Engineer: The target is the archaeal DNA-directed RNA polymerase subunit Rpo11.

Target sequence: MRPMEFKLVEKKKDMLKLEIADPDDTLIYPLIHELLQDKNVVEARYVTGHPQLDKPVLEIEVKEGKPQAALKKAAKSLSNQFLEARQLIEKQLG

Starting nanobody: EVQLVESGGGLVQPGGSLRLSCAASGFPFQYFAMSWVRQAPGKGLEWIGRIDQFGKTNYNPSLESLVTISRDNSKNTLYLQMNSLRAEDTATYYCARDKVVSRRPYIWDLDYWGQGTTVTVSS

Predicted structure:
């Protein structure tokens, strides 16, 4: 299994565009879902394109600060949700 | 293998109502915006509206008073409710998946389409 890889395509003050190699749908779609719930995120746009000719692209635009910070925040939020589920399982089952 | 299967079409009298369904499989439906599009006989495609993954809808302004789009993520199903139907609403109705996961509606980015269900409005 190859890890998902983020490659910088374009970086602006308030916008980040990343090409994604070996996307993992079980990770990428929940991550985008977290981004779209963040009020600082003006747009989170994920385009897969042609499977043989294109690699998927994630575009993030933010109102304030750095777009990569929003991506890290979304990833941390998702991680915390799984940590909470683990703690609940351990408390209730043993 | 993404699949979209529309159902609920048929013959309906003018002034009637009809609810179309679209059963989705092969992708994580809950994370995708979905659209309804129709094509009257001999005409081009007409976008009806879109519902995003959070339940927010956007409609073609010319159809906004006639249609309601909803979704049930637990059943992987998209719905189109149509009321006060007229002969001009006779068309094949398609559901389609947005190839772009985005806050903004982009009707030109529909990547998978169902085969359609035919609605005929006639007395």
């Amino acid at each position: 299994m190859r890890p998902m890889e983020f490659k910088l395509v374009e970086k602006k003050k308030d916008m980040l565009k990343l090409e994604i190699a070996d996307p993992d749908d079980t990770l990428i779609y929940p991550l985008i879902h977290e981004l779209l719930q963040d009020k600082n995120v003006v747009e989170a746009r994920y385009v897969t394109g042609h499977p043989q000719l294109d690699k998927p692209v994630l575009e993030i635009e933010v109102k304030e600060g750095k777009p990569q910070a929003a991506l890290k925040k979304a990833a941390k939020s998702l991680s915390n949700q799984f940590l909470e589920a683990r703690q609940l399982i351990e408390k209730q089952l043993g | 293998e993404v699949q979209l299967v529309e159902s609920g079409g048929g013959l309906v009298q003018p002034g009637g109502s009809l609810r179309l369904s679209c059963a989705a499989s092969g992708f994580p439906f809950q994370y995708f915006a979905m659209s309804w599009v129709r094509q009257a006989p001999g005409k081009g495609l007409e976008w009806i509206g879109r519902i995003d993954q959070f339940g927010k809808t956007n409609y073609n302004p010319s159809l906004e008073s006639l249609v309601t789009i909803s979704r049930d993520n637990s059943k992987n199903t998209l719905y189109l409710q149509m009321n006060s139907l007229r002969a001009e609403d006779t068309a094949t109705y398609y559901c389609a998946r947005d190839k772009v996961v985005s806050r903004r509606p982009y009707i030109w980015d529909l990547d998978y389409w169902g085969q359609g269900t035919t609605v005929t409005v006639s007395s």

Every structure and binding outcome here comes from prediction, and none from measurement.

Numbering each chain sequentially, what does Pro28Met/Arg104Lys do for the nanobody?

Analyst: Predicted affinity rises, and this becomes the parent sequence. In CDR1, Pro28 touches only target Tyr29, while the longer methionine also reaches target Asp25 and Thr26. In CDR3, Lys104 stays against target Glu43 but loses arginine's salt bridges to target Glu43 and Glu61. The wider packing may outweigh that loss, though the effects are not separated.

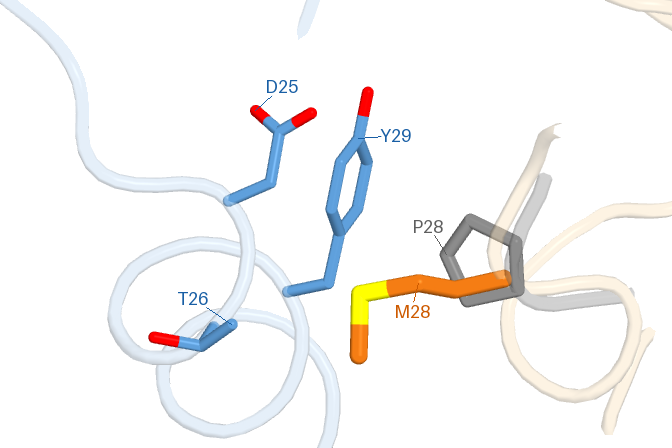
Pro28Met beside target Asp25, Thr26 and Tyr29, with the old side chain gray, the new one orange and target residues blue. Only one of the repeated predictions is pictured each time, with dashes for its possible hydrogen bonds; a bond that most other predictions lack is treated as absent in the text.

Engineer: What about Asp98Asn?

Analyst: It is computed to be favorable and is kept. Neither side chain at this CDR3 position holds a lasting target contact, but binder Gln53 now meets target His33. Removing the charge may help indirectly, by changing how the loops settle.

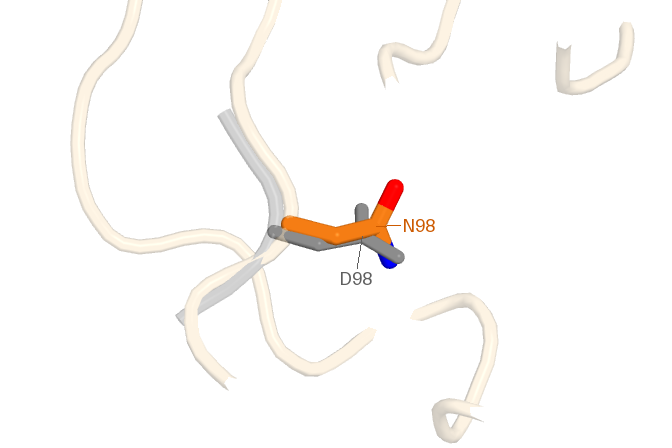
Asp98Asn, with no target residue near enough to draw.

Engineer: How does Tyr31Trp/Ser102Tyr fare?

Analyst: Predicted affinity falls sharply, so the parent sequence stands. Tyr31 in CDR1 lies against target Tyr29, Pro30 and His33, and Ser102 in CDR3 against target Arg45. The variant cannot be placed reliably. Either larger ring might crowd the interface.

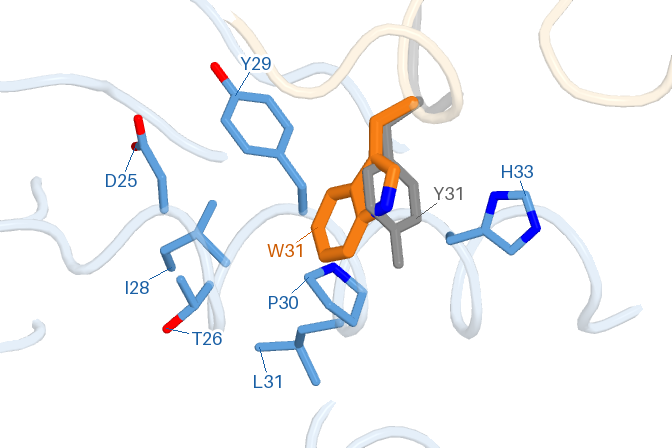
Tyr31Trp overlaid on the earlier pose, near target Tyr29, Pro30 and His33.

Engineer: And Phe54Arg/Arg103Asn?

Analyst: The pair is computed to be strongly unfavorable and is dropped. Phe54 in CDR2 covers target His33, Leu36 and Gln37, while Arg103 in CDR3 rests on target Leu36 and hydrogen-bonds to nearby backbone. No dependable pose emerges, perhaps because both substitutions disturb the packing around that leucine.

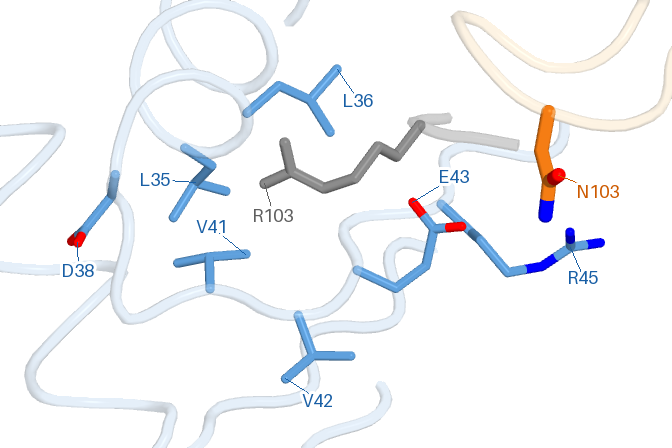
Arg103Asn overlaid on the earlier pose, near target Leu36, Val41 and Val42.

Engineer: What happens with Met28Pro/Asn98Asp?

Analyst: There is a large fall in predicted affinity, so Met28 and Asn98 stay. Proline touches target Tyr29 instead of Asp25 and Thr26. Asp98 makes no stable contact, but binder Gln53 leaves target His33, and binder Arg103 shifts a hydrogen bond from the backbone of target Val42 to that of Asp38. Both reversals may contribute.

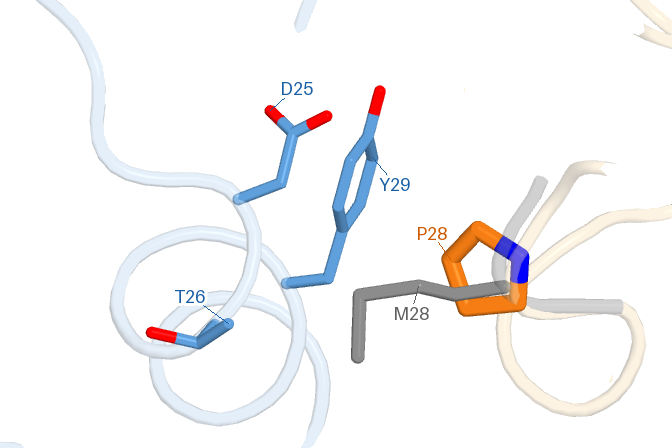
Met28Pro beside target Asp25, Thr26 and Tyr29.

Engineer: What does Ser102Thr/Ile107Lys do?

Analyst: Predicted affinity rises greatly, and both substitutions enter the parent sequence. Thr102 keeps serine's contact with target Arg45 and adds hydrogen bonds to target Glu43 and the Ala44 backbone. Binder Lys99 gains contact with target Val47, while binder Arg103 trades a bond to target Glu43 for one to the Asp38 backbone. Threonine's branching may orient its hydroxyl. Position 107 in CDR3 has no lasting contact either way, though an indirect contribution remains possible.

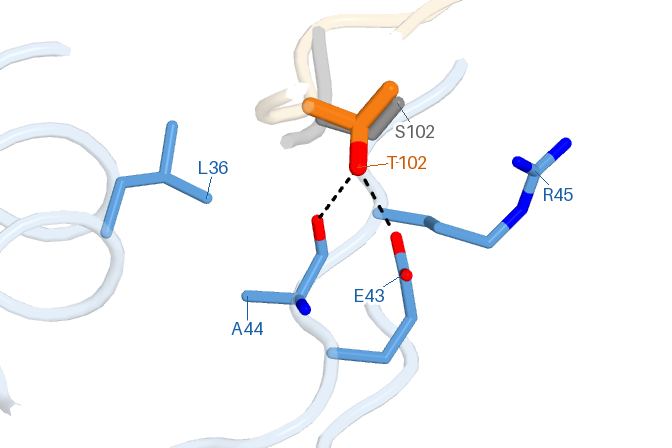
Ser102Thr among target Leu36, Glu43, Ala44 and Arg45.

Engineer: How about Asn98Asp/Thr102Ser?

Analyst: This step is computed to be highly unfavorable and is discarded. Ser102 still touches target Arg45 but lacks both of threonine's hydrogen bonds. Asp98 stays off the target, and its return again coincides with binder Gln53 losing target His33.

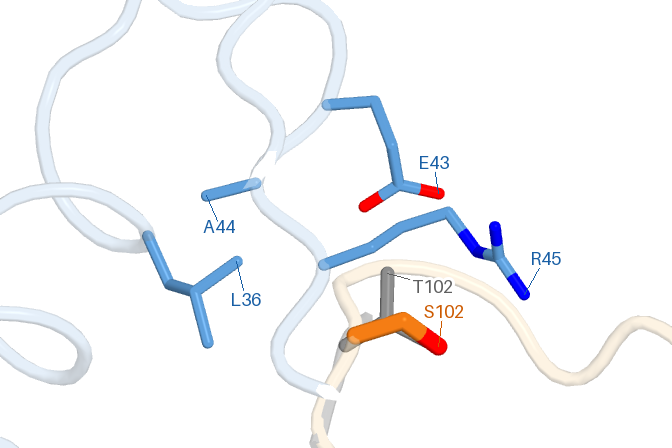
Thr102Ser beside target Glu43, Ala44 and Arg45.

Engineer: What comes of Met28Leu/Phe54Asn?

Analyst: Predicted affinity drops steeply, and neither is kept. Met28 and Phe54 cover opposite ends of the target's helical stretch, from Asp25 to Gln37, and the variant has no trustworthy placement. Replacing an aromatic ring with a small polar amide plausibly costs packing, but the branched leucine could also matter.

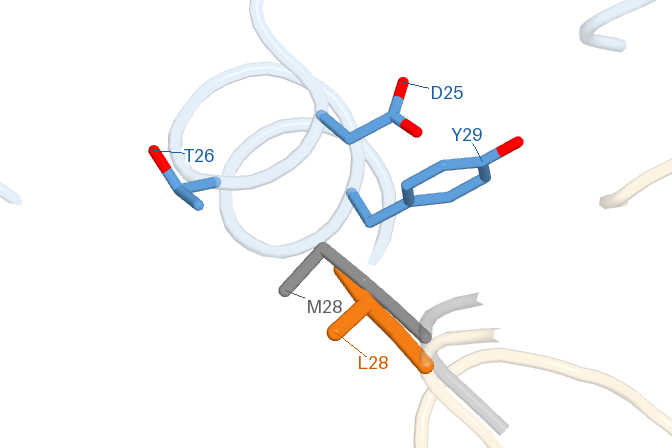
Met28Leu near target Asp25, Thr26 and Tyr29.

Engineer: And Tyr31Ala/Lys99Asp?

Analyst: It is computed to be very unfavorable, leaving the parent sequence unchanged. Alanine removes the ring lying on target Tyr29, Pro30 and His33, while aspartate shortens the CDR3 side chain touching target Val47 and reverses its charge. The pose is too uncertain to describe new contacts.

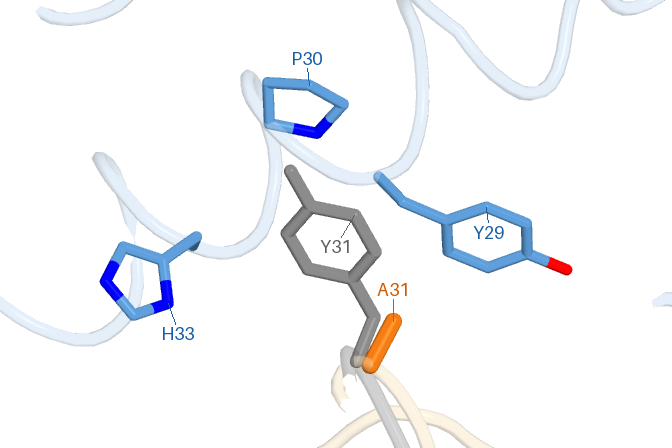
Tyr31Ala beside target Tyr29, Pro30 and His33.

Engineer: What does Tyr31Ser do alone?

Analyst: Predicted affinity falls a long way, so tyrosine stays. Serine retains target Tyr29 but loses Pro30 and His33. Binder Met28, Gln53 and Lys99 also lose target Thr26, His33 and Val47, respectively. This suggests that the ring both covers the helix and steadies the wider interface.

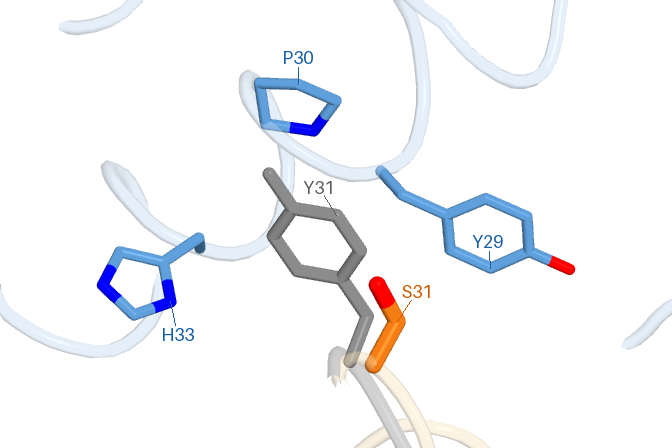
Tyr31Ser beside target Tyr29, Pro30 and His33.

Engineer: How does Lys99Leu/Arg103Trp fare?

Analyst: The pair is computed to be unfavorable and is set aside. Leu99 touches target Val47 as lysine does. Arg103 hydrogen-bonds to the backbone of target Leu36, Asp38, Val41 and Val42, whereas tryptophan only leans on target Leu36 and Val41 through Glu43. Binder Val101 gains packing against target Tyr46, apparently without making up the difference.

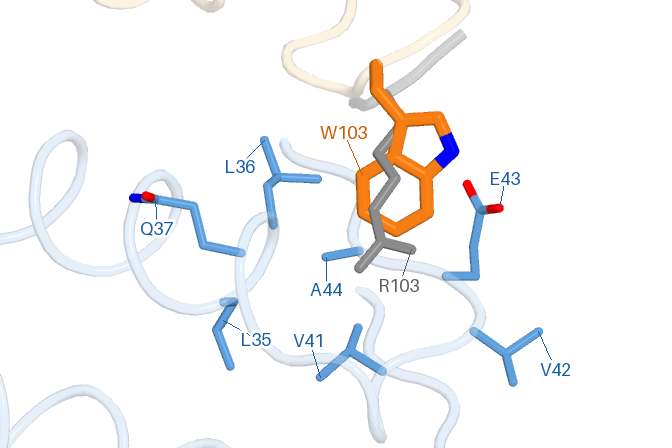
Arg103Trp near target Leu36, Val41, Val42 and Glu43.

Engineer: And Arg103Trp by itself?

Analyst: Predicted affinity falls here too, so arginine remains. Tryptophan keeps the packing and backbone hydrogen bond at target Leu36 but loses the other three bonds. It could therefore account for the previous step's decline, perhaps because a broad, rigid ring fits this site poorly.

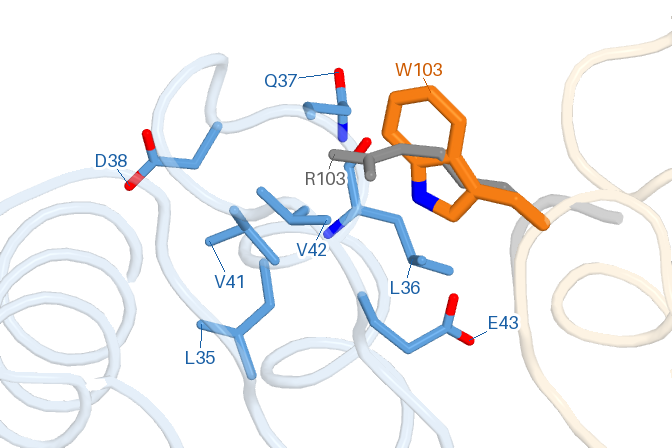
Arg103Trp near target Leu36, Asp38, Val41 and Val42.

Engineer: What about Thr102Ser/Arg103Lys?

Analyst: That is computed to be strongly unfavorable and is not carried forward. Ser102 loses the hydrogen bonds to target Glu43 and Ala44. Lys103 still rests on target Leu36 and bonds through its own backbone to target Glu43, but of arginine's four target backbone partners it keeps only Val41. Binder Lys99 also leaves target Val47. Chemically conservative substitutions can together remove a good deal.

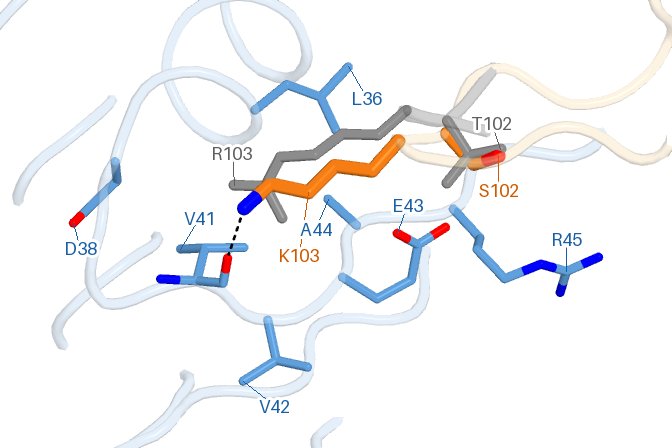
Thr102Ser/Arg103Lys among target Leu36, Val41, Glu43, Ala44 and Arg45.

Engineer: What happens with Arg103Leu?

Analyst: Predicted affinity is essentially unchanged, and the parent sequence stays. Leucine lies against target Leu36 with none of arginine's hydrogen bonds, and binder Thr102 loses its bond to target Glu43. Those bonds therefore seem dispensable when a suitable aliphatic side chain fills the site.

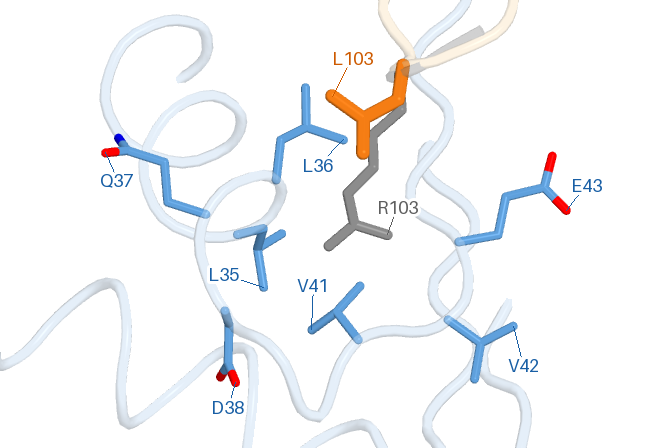
Arg103Leu near target Leu36, Asp38, Val41 and Val42.

Engineer: How about Phe54Tyr/Val100His?

Analyst: Predicted affinity falls heavily, and both are discarded. Tyr54 keeps phenylalanine's contacts and adds hydrogen bonds to target His33. In CDR3, His100 retains target Val47 but loses valine's contact with target Arg45. Binder Gln53 and Lys99 lose their contacts, and binder Thr102 its bond to target Ala44. Histidine may unsettle the loop, though the added hydroxyl could share responsibility.

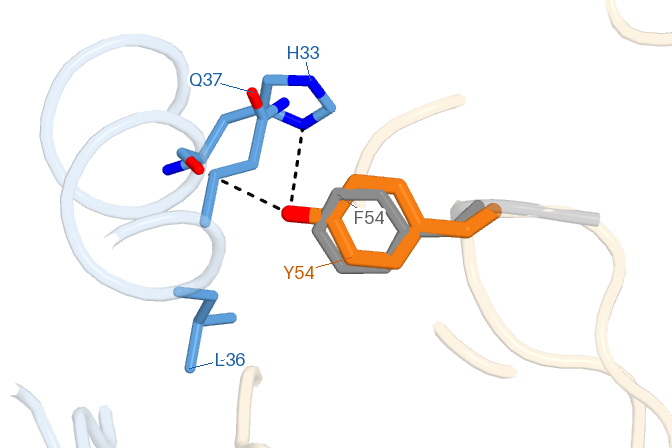
Phe54Tyr beside target His33, Leu36 and Gln37.

Engineer: What does Phe32Tyr do?

Analyst: It is computed to be about neutral and is not adopted. This CDR1 ring still sits on target Tyr29 and now hydrogen-bonds to it. Meanwhile binder Met28 loses target Thr26, and binder Val101 shifts its packing from target Tyr29 to Tyr46. The gains and losses may cancel.

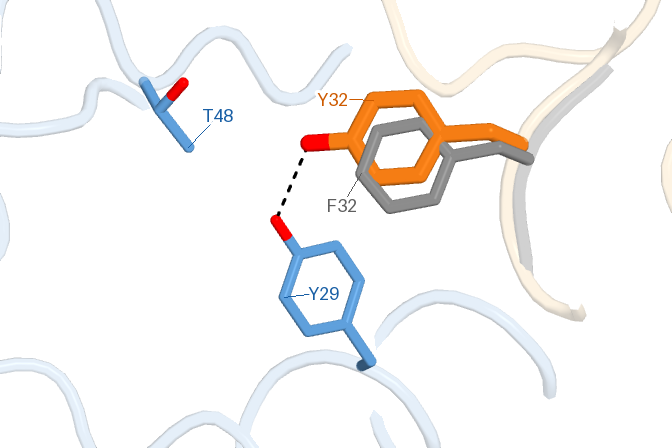
Phe32Tyr near target Tyr29 and Thr48.

Engineer: And Tyr31Thr/Arg103Met?

Analyst: The step is computed to be highly unfavorable and is dropped. No reliable pose shows what replaces Tyr31 on the target helix or Arg103 around target Leu36. Since serine at 31 is costly and leucine at 103 is tolerated, the missing ring is the likelier cause.

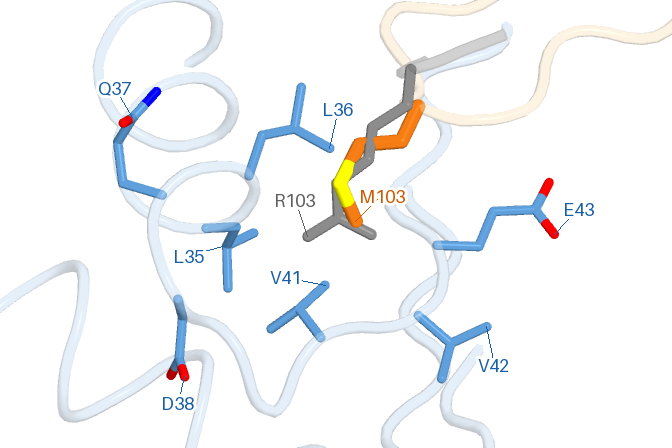
Arg103Met near target Leu36, Asp38, Val41 and Val42.

Engineer: What comes of Arg103Ala?

Analyst: Predicted affinity falls, so arginine is retained. Alanine only grazes target Leu36 and Ala44, and binder Gln53 loses target His33. Leucine also lacks arginine's hydrogen bonds yet holds level, so lost packing is the more plausible explanation.

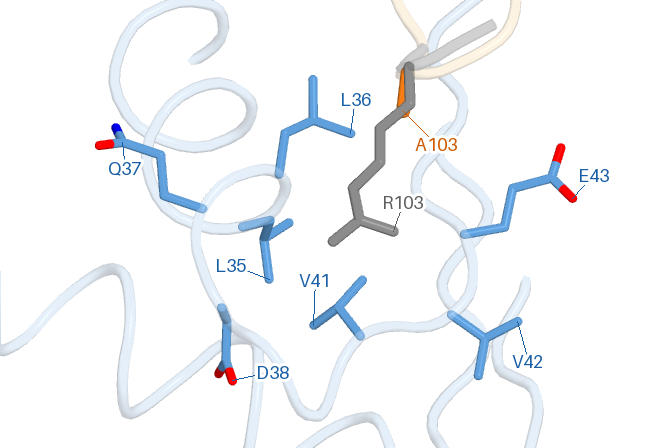
Arg103Ala near target Leu36, Asp38, Val41 and Val42.

Engineer: How does Lys99Tyr fare?

Analyst: Predicted affinity holds about steady, and lysine stays. Both side chains touch target Val47, suggesting that this contact needs no positive charge.

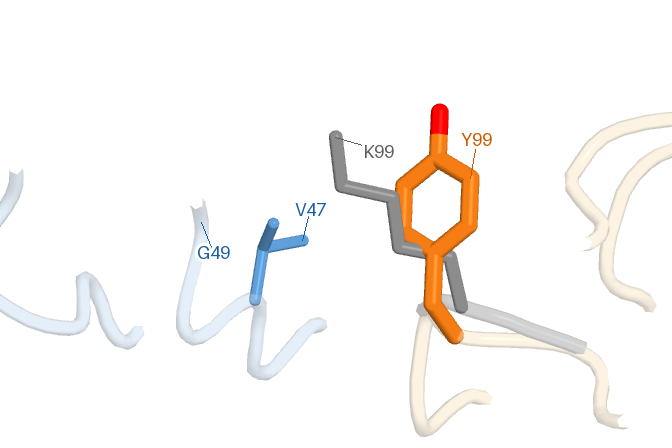
Lys99Tyr beside target Val47 and Gly49.

Engineer: Which design comes out best overall?

Analyst: The one carrying Pro28Met/Asp98Asn/Ser102Thr/Arg104Lys/Ile107Lys. Its predicted affinity is far above the starting nanobody's, and its interface is modelled with confidence.

Final sequence: EVQLVESGGGLVQPGGSLRLSCAASGFMFQYFAMSWVRQAPGKGLEWIGRIDQFGKTNYNPSLESLVTISRDNSKNTLYLQMNSLRAEDTATYYCARNKVVTRKPYKWDLDYWGQGTTVTVSS

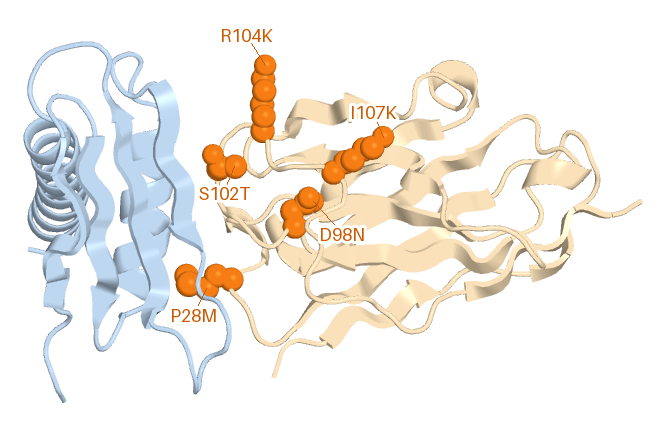
The whole final complex, with the target pale blue, the binder pale orange and side chains that differ from the start as orange spheres.

Engineer: What does this target want from a binder?

Analyst: Along the target's helical face, the predictions favor broad nonpolar coverage from binder Met28, Tyr31, Phe32 and Phe54. Tyr31 has the clearest support, and position 32 accepts tyrosine too. The evidence for Met28 and Phe54 comes only from paired substitutions.

Along the target strand, they favor compact, branched CDR3 residues: Val100 against target Arg45 and Val47, Val101 pairing backbones with target Tyr46, and Thr102 bonding to target Glu43 and Ala44, although none is varied alone. Binder position 103 appears to need aliphatic reach to target Leu36, which arginine or leucine supplies. Binder position 99 takes lysine or tyrosine, and asparagine is preferred to aspartate at 98 despite making no direct contact.

The predictions argue against shrinking binder Tyr31, placing alanine or tryptophan at 103, and assuming that an extra hydrogen bond will improve a design when packing is lost elsewhere.